# Substitutions in a nanobody against a bacterial toxin

The starting design was a nanobody set against the strands of its target, the cytotoxic translational repressor of a toxin-antitoxin stability system from Actinomycetota. All structures and outcomes here were computed, and none was confirmed by experiment.

Target: MTWELTFLPEARDDLRALDGSQRLRVMKALAKVQTNPLPASEGGYGKPLGNKRMSQLSGLMKVKLKKDGIRIVYKVERVEHAMRVVVIGLRCDDEVYREALKRRESHGL

Starting nanobody: QLQLVESGGGLVQAGGSMRLSCAASRNIGHYSMGWHRQAPGKQRELVAKIYGGSAYYADSVKGRFTISRDNTKNTVYLQMNSLKVEDTAVYYCAARRLGHDLAYWGQGTQVTVSS

Folding the sequences together gives this model.
């Protein structure tokens, strides 16, 4: 069962900032992940963020498009059966994760 | 601005059936449409939604409820079969543009299932 894909307003801006071919590849990757965005430990495609050093990222998941240098951070909204995209970035891991935390705080996620 | 009007609620005996309707004020082809319910003293919960050719059902209603839509009539339906007292609630129609977070809500329609 495919989960509904939604975007924070800032993540929609991120998507619009990509070129057309990058945007298509991002949407293709998200289409695959939205078939089961739960963490891998629950049988999904989700790769959890957050560890001892970055516990603030707990509850967020990542998708990497290695060939494109694109990183995507999303949150699983279990009650709403939705996958909410928080950040799409061409930045290094640290910059993308800092932006994800900033957006998480501003949206009360 | 999207307006939603629910109809079809009322009193029904346990084991019975009922069909709710949600009429939208404009085309719903680019919207995720859903039904939520709120029983007295409980939080509002997602019952069913239909989005991008897919449907989702809460575990408590799977096999008993069916969501459908008629885009030519801008209307979404919830067919409720094998009704239980636990299904008693105010049922709300909700809509969200695909890919967005903002939801529009109807006024709600009362469903009461008597034993």
């Amino acid at each position: 069962m495919t989960w509904e894909l939604t975007f924070l307003p800032e993540a929609r801006d991120d998507l619009r900032a990509l070129d057309g071919s990058q945007r298509l590849r991002v949407m293709k990757a998200l289409a695959k992940v939205q078939t089961n965005p739960l963490p891998a430990s629950e049988g999904g495609y989700g790769k959890p963020l957050g560890n001892k050093r970055m516990s603030q990222l707990s509850g967020l998941m990542k998708v990497k498009l290695k060939k494109d240098g694109i990183r995507i951070v999303y949150k699983v909204e279990r009650v709403e059966h939705a996958m909410r995209v928080v950040v799409i970035g061409l930045r290094c891991d640290d910059e993308v994760y800092r932006e994800a935390l900033k957006r998480r705080e501003s949206h009360g996620l | 601005q999207l307006q939603l009007v629910e109809s079809g609620g009322g009193l029904v005996q346990a084991g019975g059936s009922m069909r709710l309707s949600c009429a939208a004020s404009r085309n719903i082809g680019h919207y995720s449409m859903g039904w939520h319910r709120q029983a007295p003293g409980k939080q509002r919960e997602l019952v069913a939604k239909i989005y991008g050719g897919s449907a989702y059902y809460a575990d408590s209603v799977k096999g008993r409820f069916t969501i459908s839509r008629d885009n030519t009539k801008n209307t979404v339906y919830l067919q409720m079969n094998s009704l239980k007292v636990e299904d008693t609630a105010v049922y709300y129609c909700a809509a969200r543009r695909l890919g967005h977070d903002l939801a529009y809500w109807g006024q709600g329609t009362q469903v009461t299932v008597s034993s």

The binder's Ser32, Lys49 and Arg96, one from each binding loop, converged on target Glu4. The CDR2 loop covered the target's N-terminus and His81, while CDR3 reached target Thr6, Phe7, Arg12 and Arg84.

Each candidate was made from and compared with the reference, the best design so far. Residues belong to the binder unless marked as the target's.

## Gly99 to Ala and His100 to Phe

In CDR3, Gly99 shared a backbone hydrogen bond with target Phe7, and His100 lay against target Arg12. Predicted binding after these substitutions was greatly reduced. The candidate had no reliable placement, and neither substitution could be blamed alone.

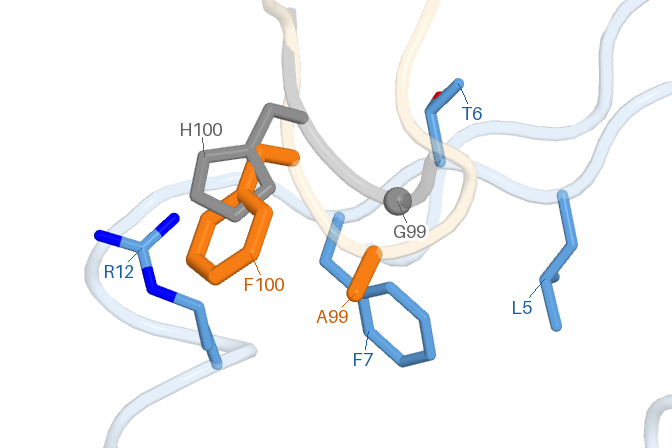
Gly99 to Ala and His100 to Phe, with old side chains gray, new ones orange, and target Leu5, Thr6, Phe7 and Arg12 blue. Here and below, any dashes link polar atoms that lie close in one sampled model; some don't hold up in repeat predictions, and the text doesn't count them.

## Tyr51 to Leu and Gly99 to Leu

Tyr51 in CDR2 covered target Thr2, Trp3 and Glu4 and hydrogen-bonded to that threonine's backbone, while Gly99 paired with target Phe7. Carrying both leucines, the modelled complex appeared far less stable than the reference. Its arrangement was uncertain, which could reflect the loss of the ring, the glycine or both.

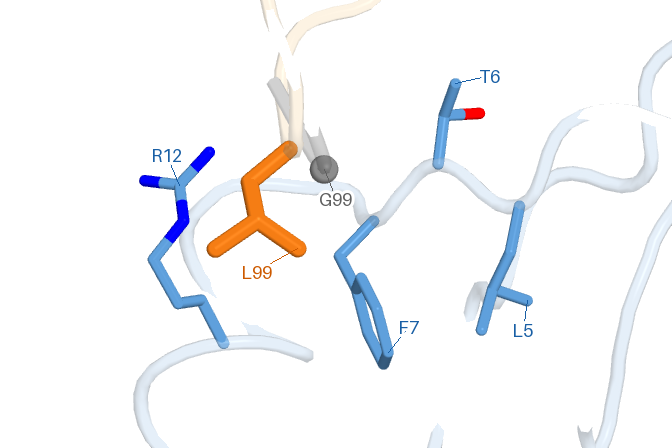
Gly99 to Leu beside target Thr6, Phe7 and Arg12.

## Tyr56 to Phe

Tyr56 in CDR2 rested on target Met1 and His81. With phenylalanine, predicted binding stayed about level, and tyrosine was retained. The ring kept the same partners, suggesting that the hydroxyl contributed little.

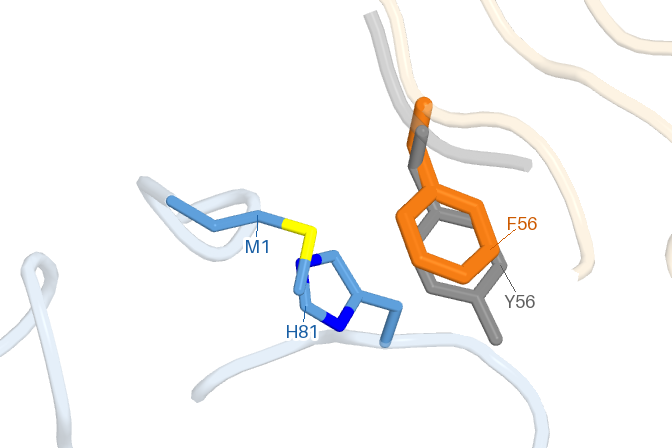
Tyr56 to Phe beside target Met1 and His81.

## Gly99 to Val

Gly99, the backbone partner of target Phe7, was next replaced alone. Valine was predicted to make the nanobody bind far worse. No dependable pose emerged, perhaps because a branched residue cannot easily adopt the backbone shapes open to glycine.

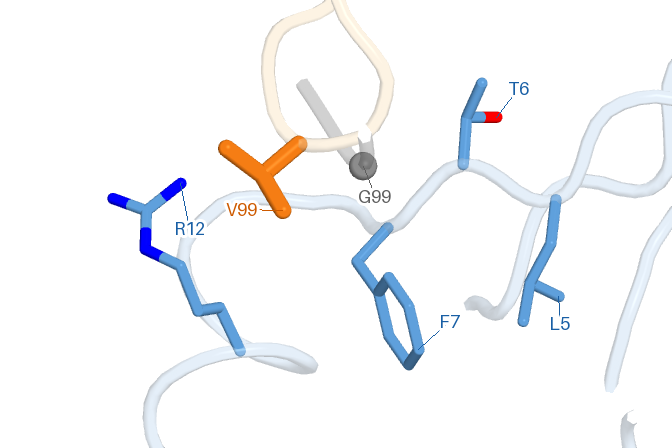
Gly99 to Val near target Thr6, Phe7 and Arg12.

## Lys49 to Asn and Tyr51 to Gln

Lys49 in CDR2 formed a salt bridge with target Glu4, hydrogen-bonded to the backbone of target Glu80 and His81, and leaned on that histidine. Tyr51 covered target Thr2 through Glu4. Computed binding after the substitutions fell sharply. The nanobody could not be placed with confidence, plausibly because the amides supplied neither a positive charge nor a broad ring.

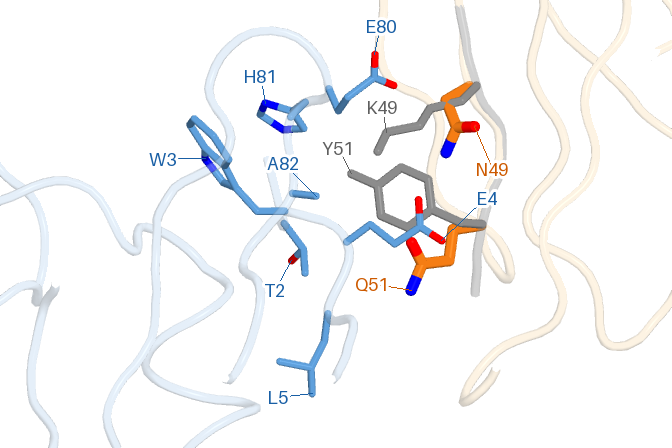
Lys49 to Asn and Tyr51 to Gln, laid onto the reference pose near target Thr2, Glu4, Glu80 and His81.

## Ser54 to Asn

Ser54 in CDR2 only grazed target Thr2. With asparagine, the modelled complex appeared more stable, and this candidate became the reference. Asn54 touched the same residue just as lightly, so the contacts did not explain the gain.

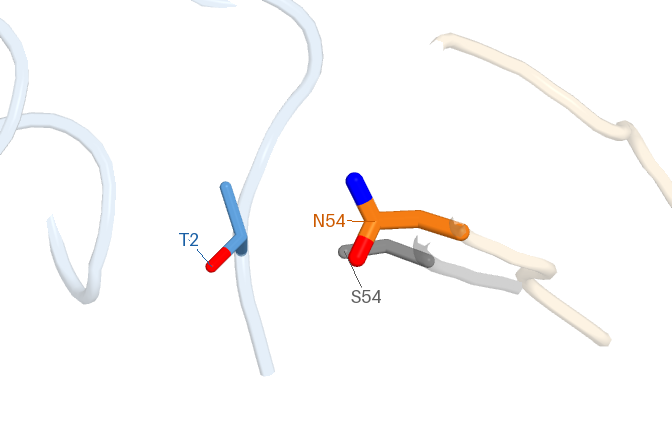
Ser54 to Asn beside target Thr2.

## Gly99 to Phe and Asp101 to Tyr

Gly99 paired with target Phe7, while nearby Asp101 hydrogen-bonded to target Thr6 and lay against target Arg84 in a salt bridge. With the two aromatic residues, predicted binding went down.

Phe99 kept the backbone bond and packed against target Leu5 and Phe7. Tyr101 met target Leu8, Pro9, Arg84 and His107, hydrogen-bonding to the last. The added packing may not have repaid the loss of the salt bridge or of glycine's flexibility.

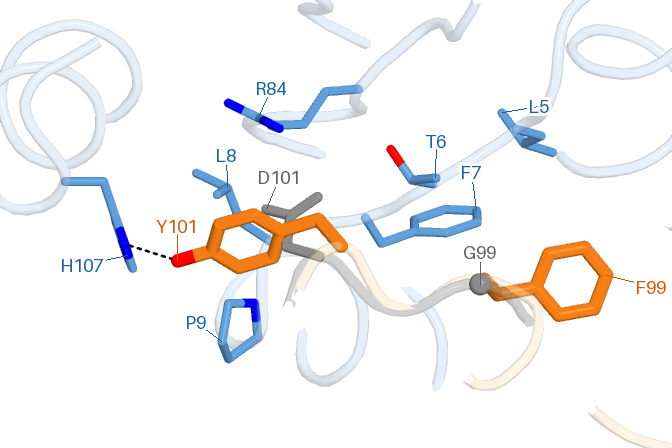
Gly99 to Phe and Asp101 to Tyr among target Leu5, Phe7, Pro9, Arg84 and His107.

## Asp101 to Pro

Asp101, the partner of target Thr6 and Arg84, was then changed alone. Proline was predicted to make the nanobody a much poorer binder. No convincing pose remained, and either the missing charge or a constrained backbone could have been responsible.

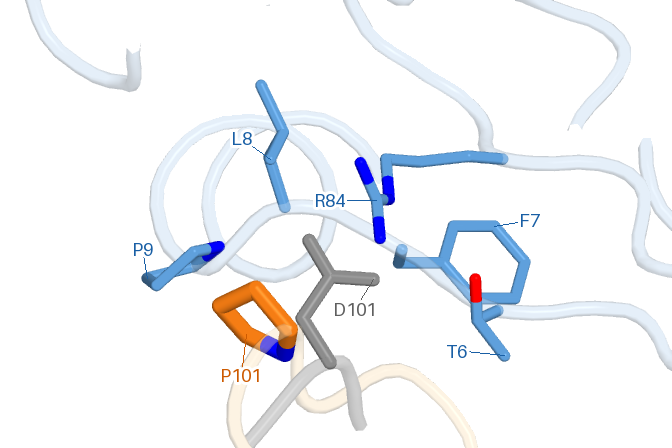
Asp101 to Pro, laid onto the reference pose near target Thr6 and Arg84.

## Tyr51 to Trp and Leu102 to Glu

Tyr51 hydrogen-bonded to the backbone of target Thr2 and rested on target Trp3 and Glu4, whereas Leu102 in CDR3 had no steady partner. Predicted binding after these substitutions improved, and both were carried forward alongside Asn54.

Trp51 spread over target Thr2, Trp3 and Glu4 without the hydrogen bond, and Glu102 brushed target Pro9 and Arg12. Asp101 lost its bond to target Thr6. The larger ring, the negative charge near an arginine, or both may have outweighed these losses.

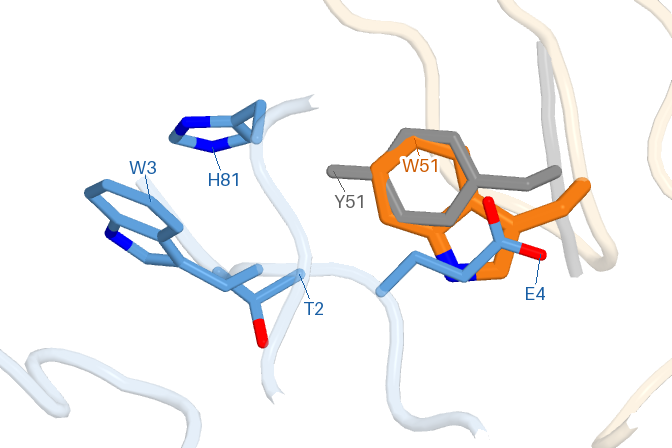
Tyr51 to Trp beside target Thr2, Trp3, Glu4 and His81.

## Tyr56 to Asn

In the new reference, Tyr56 lay against target His81. Carrying asparagine, the computed complex appeared far less stable.

Asn56 kept that contact, but Trp51 traded target Thr2 for target His81. Framework His36 lost a hydrogen bond to target Glu80, while Asp101 regained its bond to target Thr6. An aromatic ring at position 56 may help seat the surrounding interface.

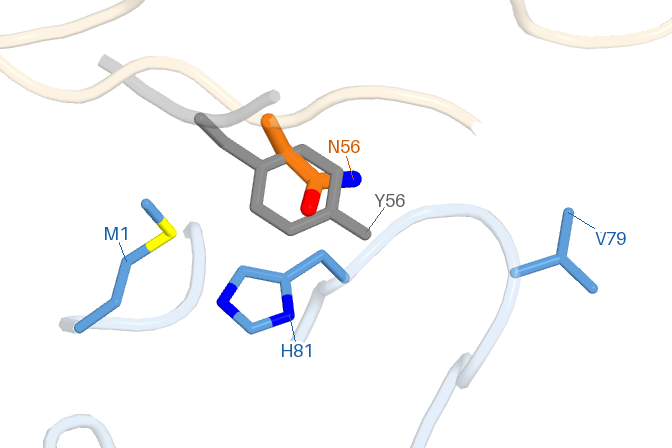
Tyr56 to Asn near target Met1, Val79 and His81.

## Ser32 to Glu and Tyr56 to Leu

Ser32 in CDR1 hydrogen-bonded to target Glu4, and Tyr56 rested on target His81. With both replaced, expected binding dropped steeply. The pose was unresolved, and repulsion between glutamates and loss of the ring were both plausible causes.

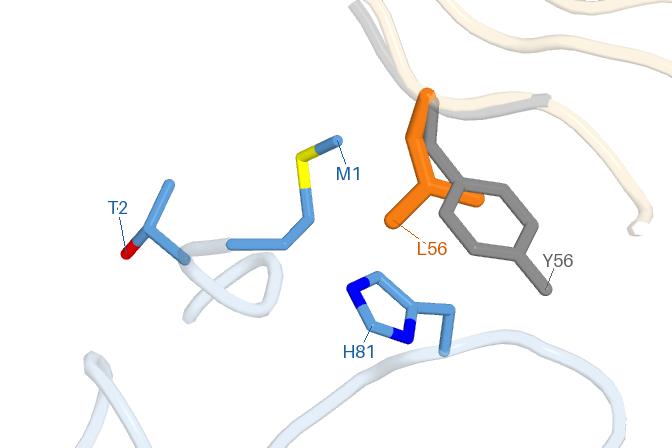
Tyr56 to Leu, laid onto the reference pose near target Met1, Thr2 and His81.

## Gly99 to Glu

Gly99 still held the backbone of target Phe7. Glutamate was predicted to make the nanobody bind worse.

Glu99 formed a salt bridge with target Arg12, but the backbone bond vanished and the pose shifted. Arg96 and Leu98 settled against target Glu80, and Tyr56 against target Met1. Meanwhile His36 lost its bond to target Glu80, and His100 left target Arg12. The new charge pair apparently did not make up for the disturbed fit.

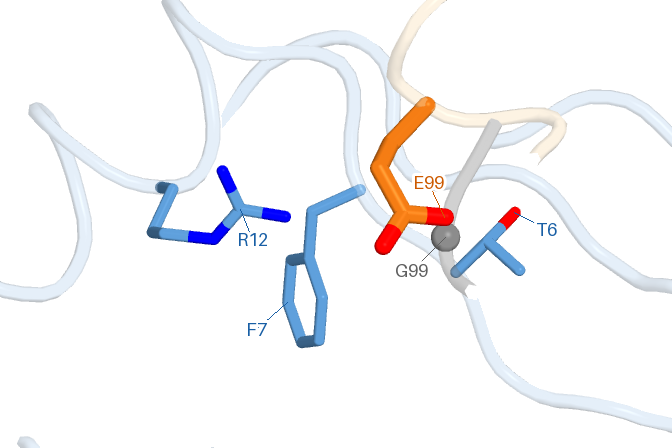
Gly99 to Glu near target Thr6, Phe7 and Arg12, with the reference binder laid onto the new pose.

## Tyr56 to Phe alongside Trp51

Tyr56, now resting on target His81 without target Met1, was again changed to phenylalanine. Predicted binding was essentially unchanged, so the reference stood. Phe56 touched both target residues, again suggesting that the ring mattered more than the hydroxyl.

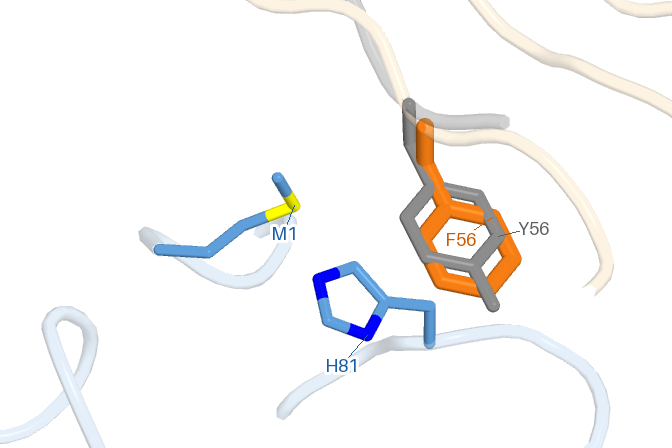
Tyr56 to Phe with target Met1 and His81.

## Ala103 to Phe

Ala103 in CDR3 made no lasting contact with the target. Carrying phenylalanine, the modelled complex appeared more stable and became the reference.

Phe103 only skimmed target Glu80, while Arg96 gained packing against target Thr6 and came close to the like charge of target Arg84. The benefit may have been indirect, through the positioning of CDR3.

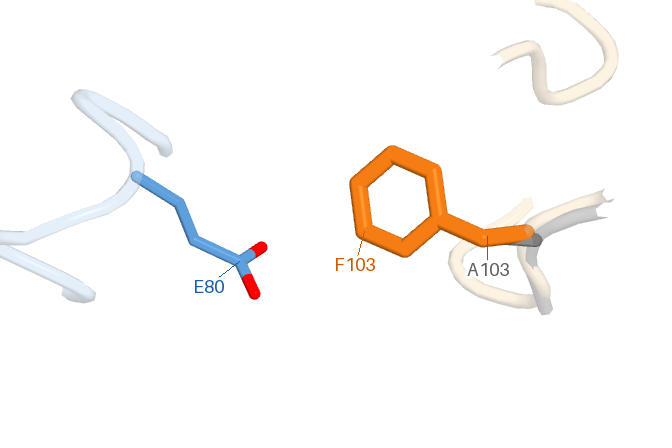
Ala103 to Phe beside target Glu80.

## Lys49 to His and Asn54 to Tyr

Lys49 linked target Glu4, Glu80 and His81, and Asn54 by now packed against target Thr2. With these substitutions, computed binding went far down. No trustworthy placement was found. Histidine, shorter and mostly neutral, probably could not stand in for lysine, although the tyrosine's effect was not separated.

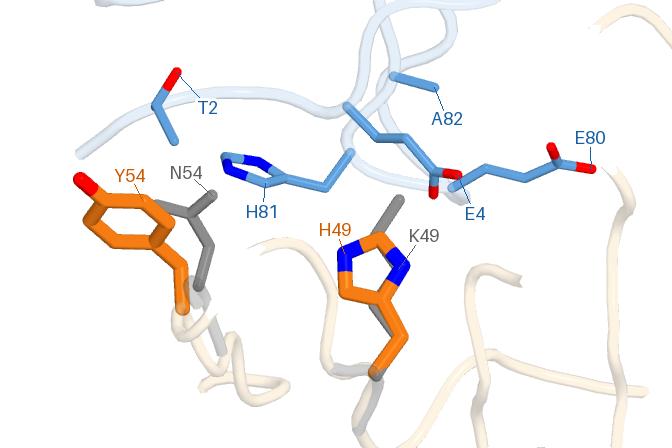
Lys49 to His and Asn54 to Tyr, laid onto the reference pose near target Thr2, Glu4, Glu80 and His81.

## Ser32 to Lys

Ser32 donated a hydrogen bond to target Glu4. Lysine was predicted to make the nanobody bind much more weakly. Despite the complementary charge, the pose became uncertain, perhaps because a long, positive side chain crowded a site already served by Lys49 and Arg96.

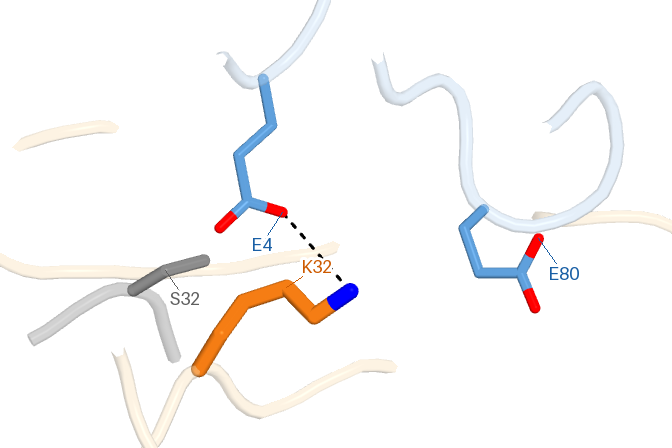
Ser32 to Lys near target Glu4 and Glu80.

## Lys49 to Thr

Lys49, spanning target Glu4 and the backbone of target Glu80 and His81, was replaced alone. Predicted binding with threonine was greatly reduced. The candidate lacked a reliable pose, suggesting that this position needs lysine's reach and charge.

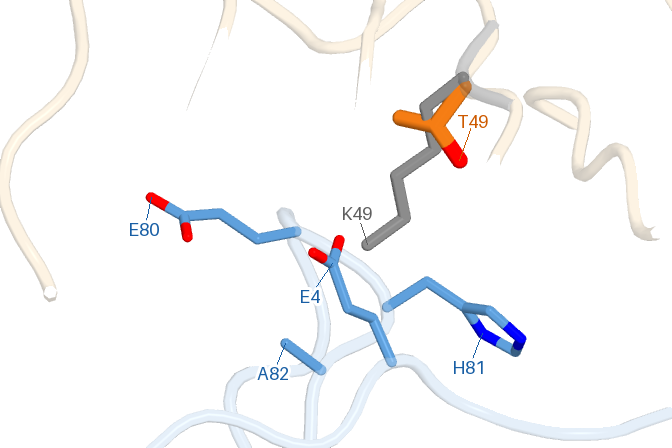
Lys49 to Thr, laid onto the reference pose near target Glu4, Glu80 and His81.

## What the target wants from a binder

The best design combined Tyr51 to Trp, Ser54 to Asn, Leu102 to Glu and Ala103 to Phe. Its interface was confidently modelled, and its predicted binding was far better than that of the start.

Final nanobody: QLQLVESGGGLVQAGGSMRLSCAASRNIGHYSMGWHRQAPGKQRELVAKIWGGNAYYADSVKGRFTISRDNTKNTVYLQMNSLKVEDTAVYYCAARRLGHDEFYWGQGTQVTVSS

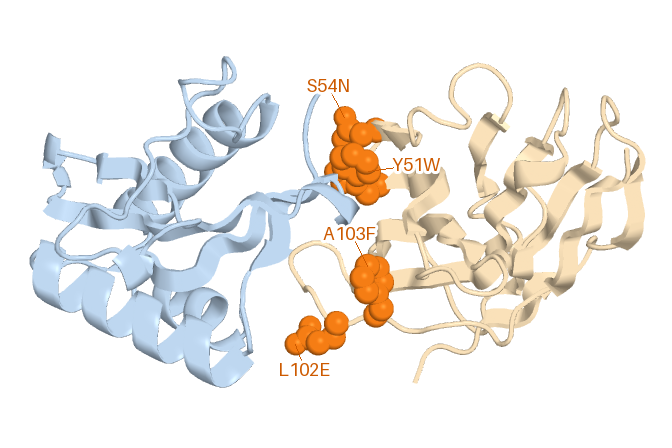
The final complex, with the target pale blue, the binder pale orange and side chains that differ from the start as orange spheres.

The predictions favored a polar core around target Glu4: a small hydrogen-bond donor at position 32 and a long, positive side chain at 49. Arg96, which was never varied, completed that core and also bridged to target Glu80. Beside it they favored aromatic rings, with Trp51 over the target's N-terminal segment and tyrosine or phenylalanine at 56 against target His81.

In CDR3 they favored glycine at 99 for backbone pairing with target Phe7, and aspartate at 101 opposite target Arg84. Glu102 ended in a salt bridge with target Arg12, though its value was never separated from that of Trp51. Asn54 and Phe103 helped from the margins.

The predictions argued against a long, charged residue at 32, a shorter one at 49, loss of the ring at 56, and replacement of Gly99 or Asp101, even where the substitution brought new contacts.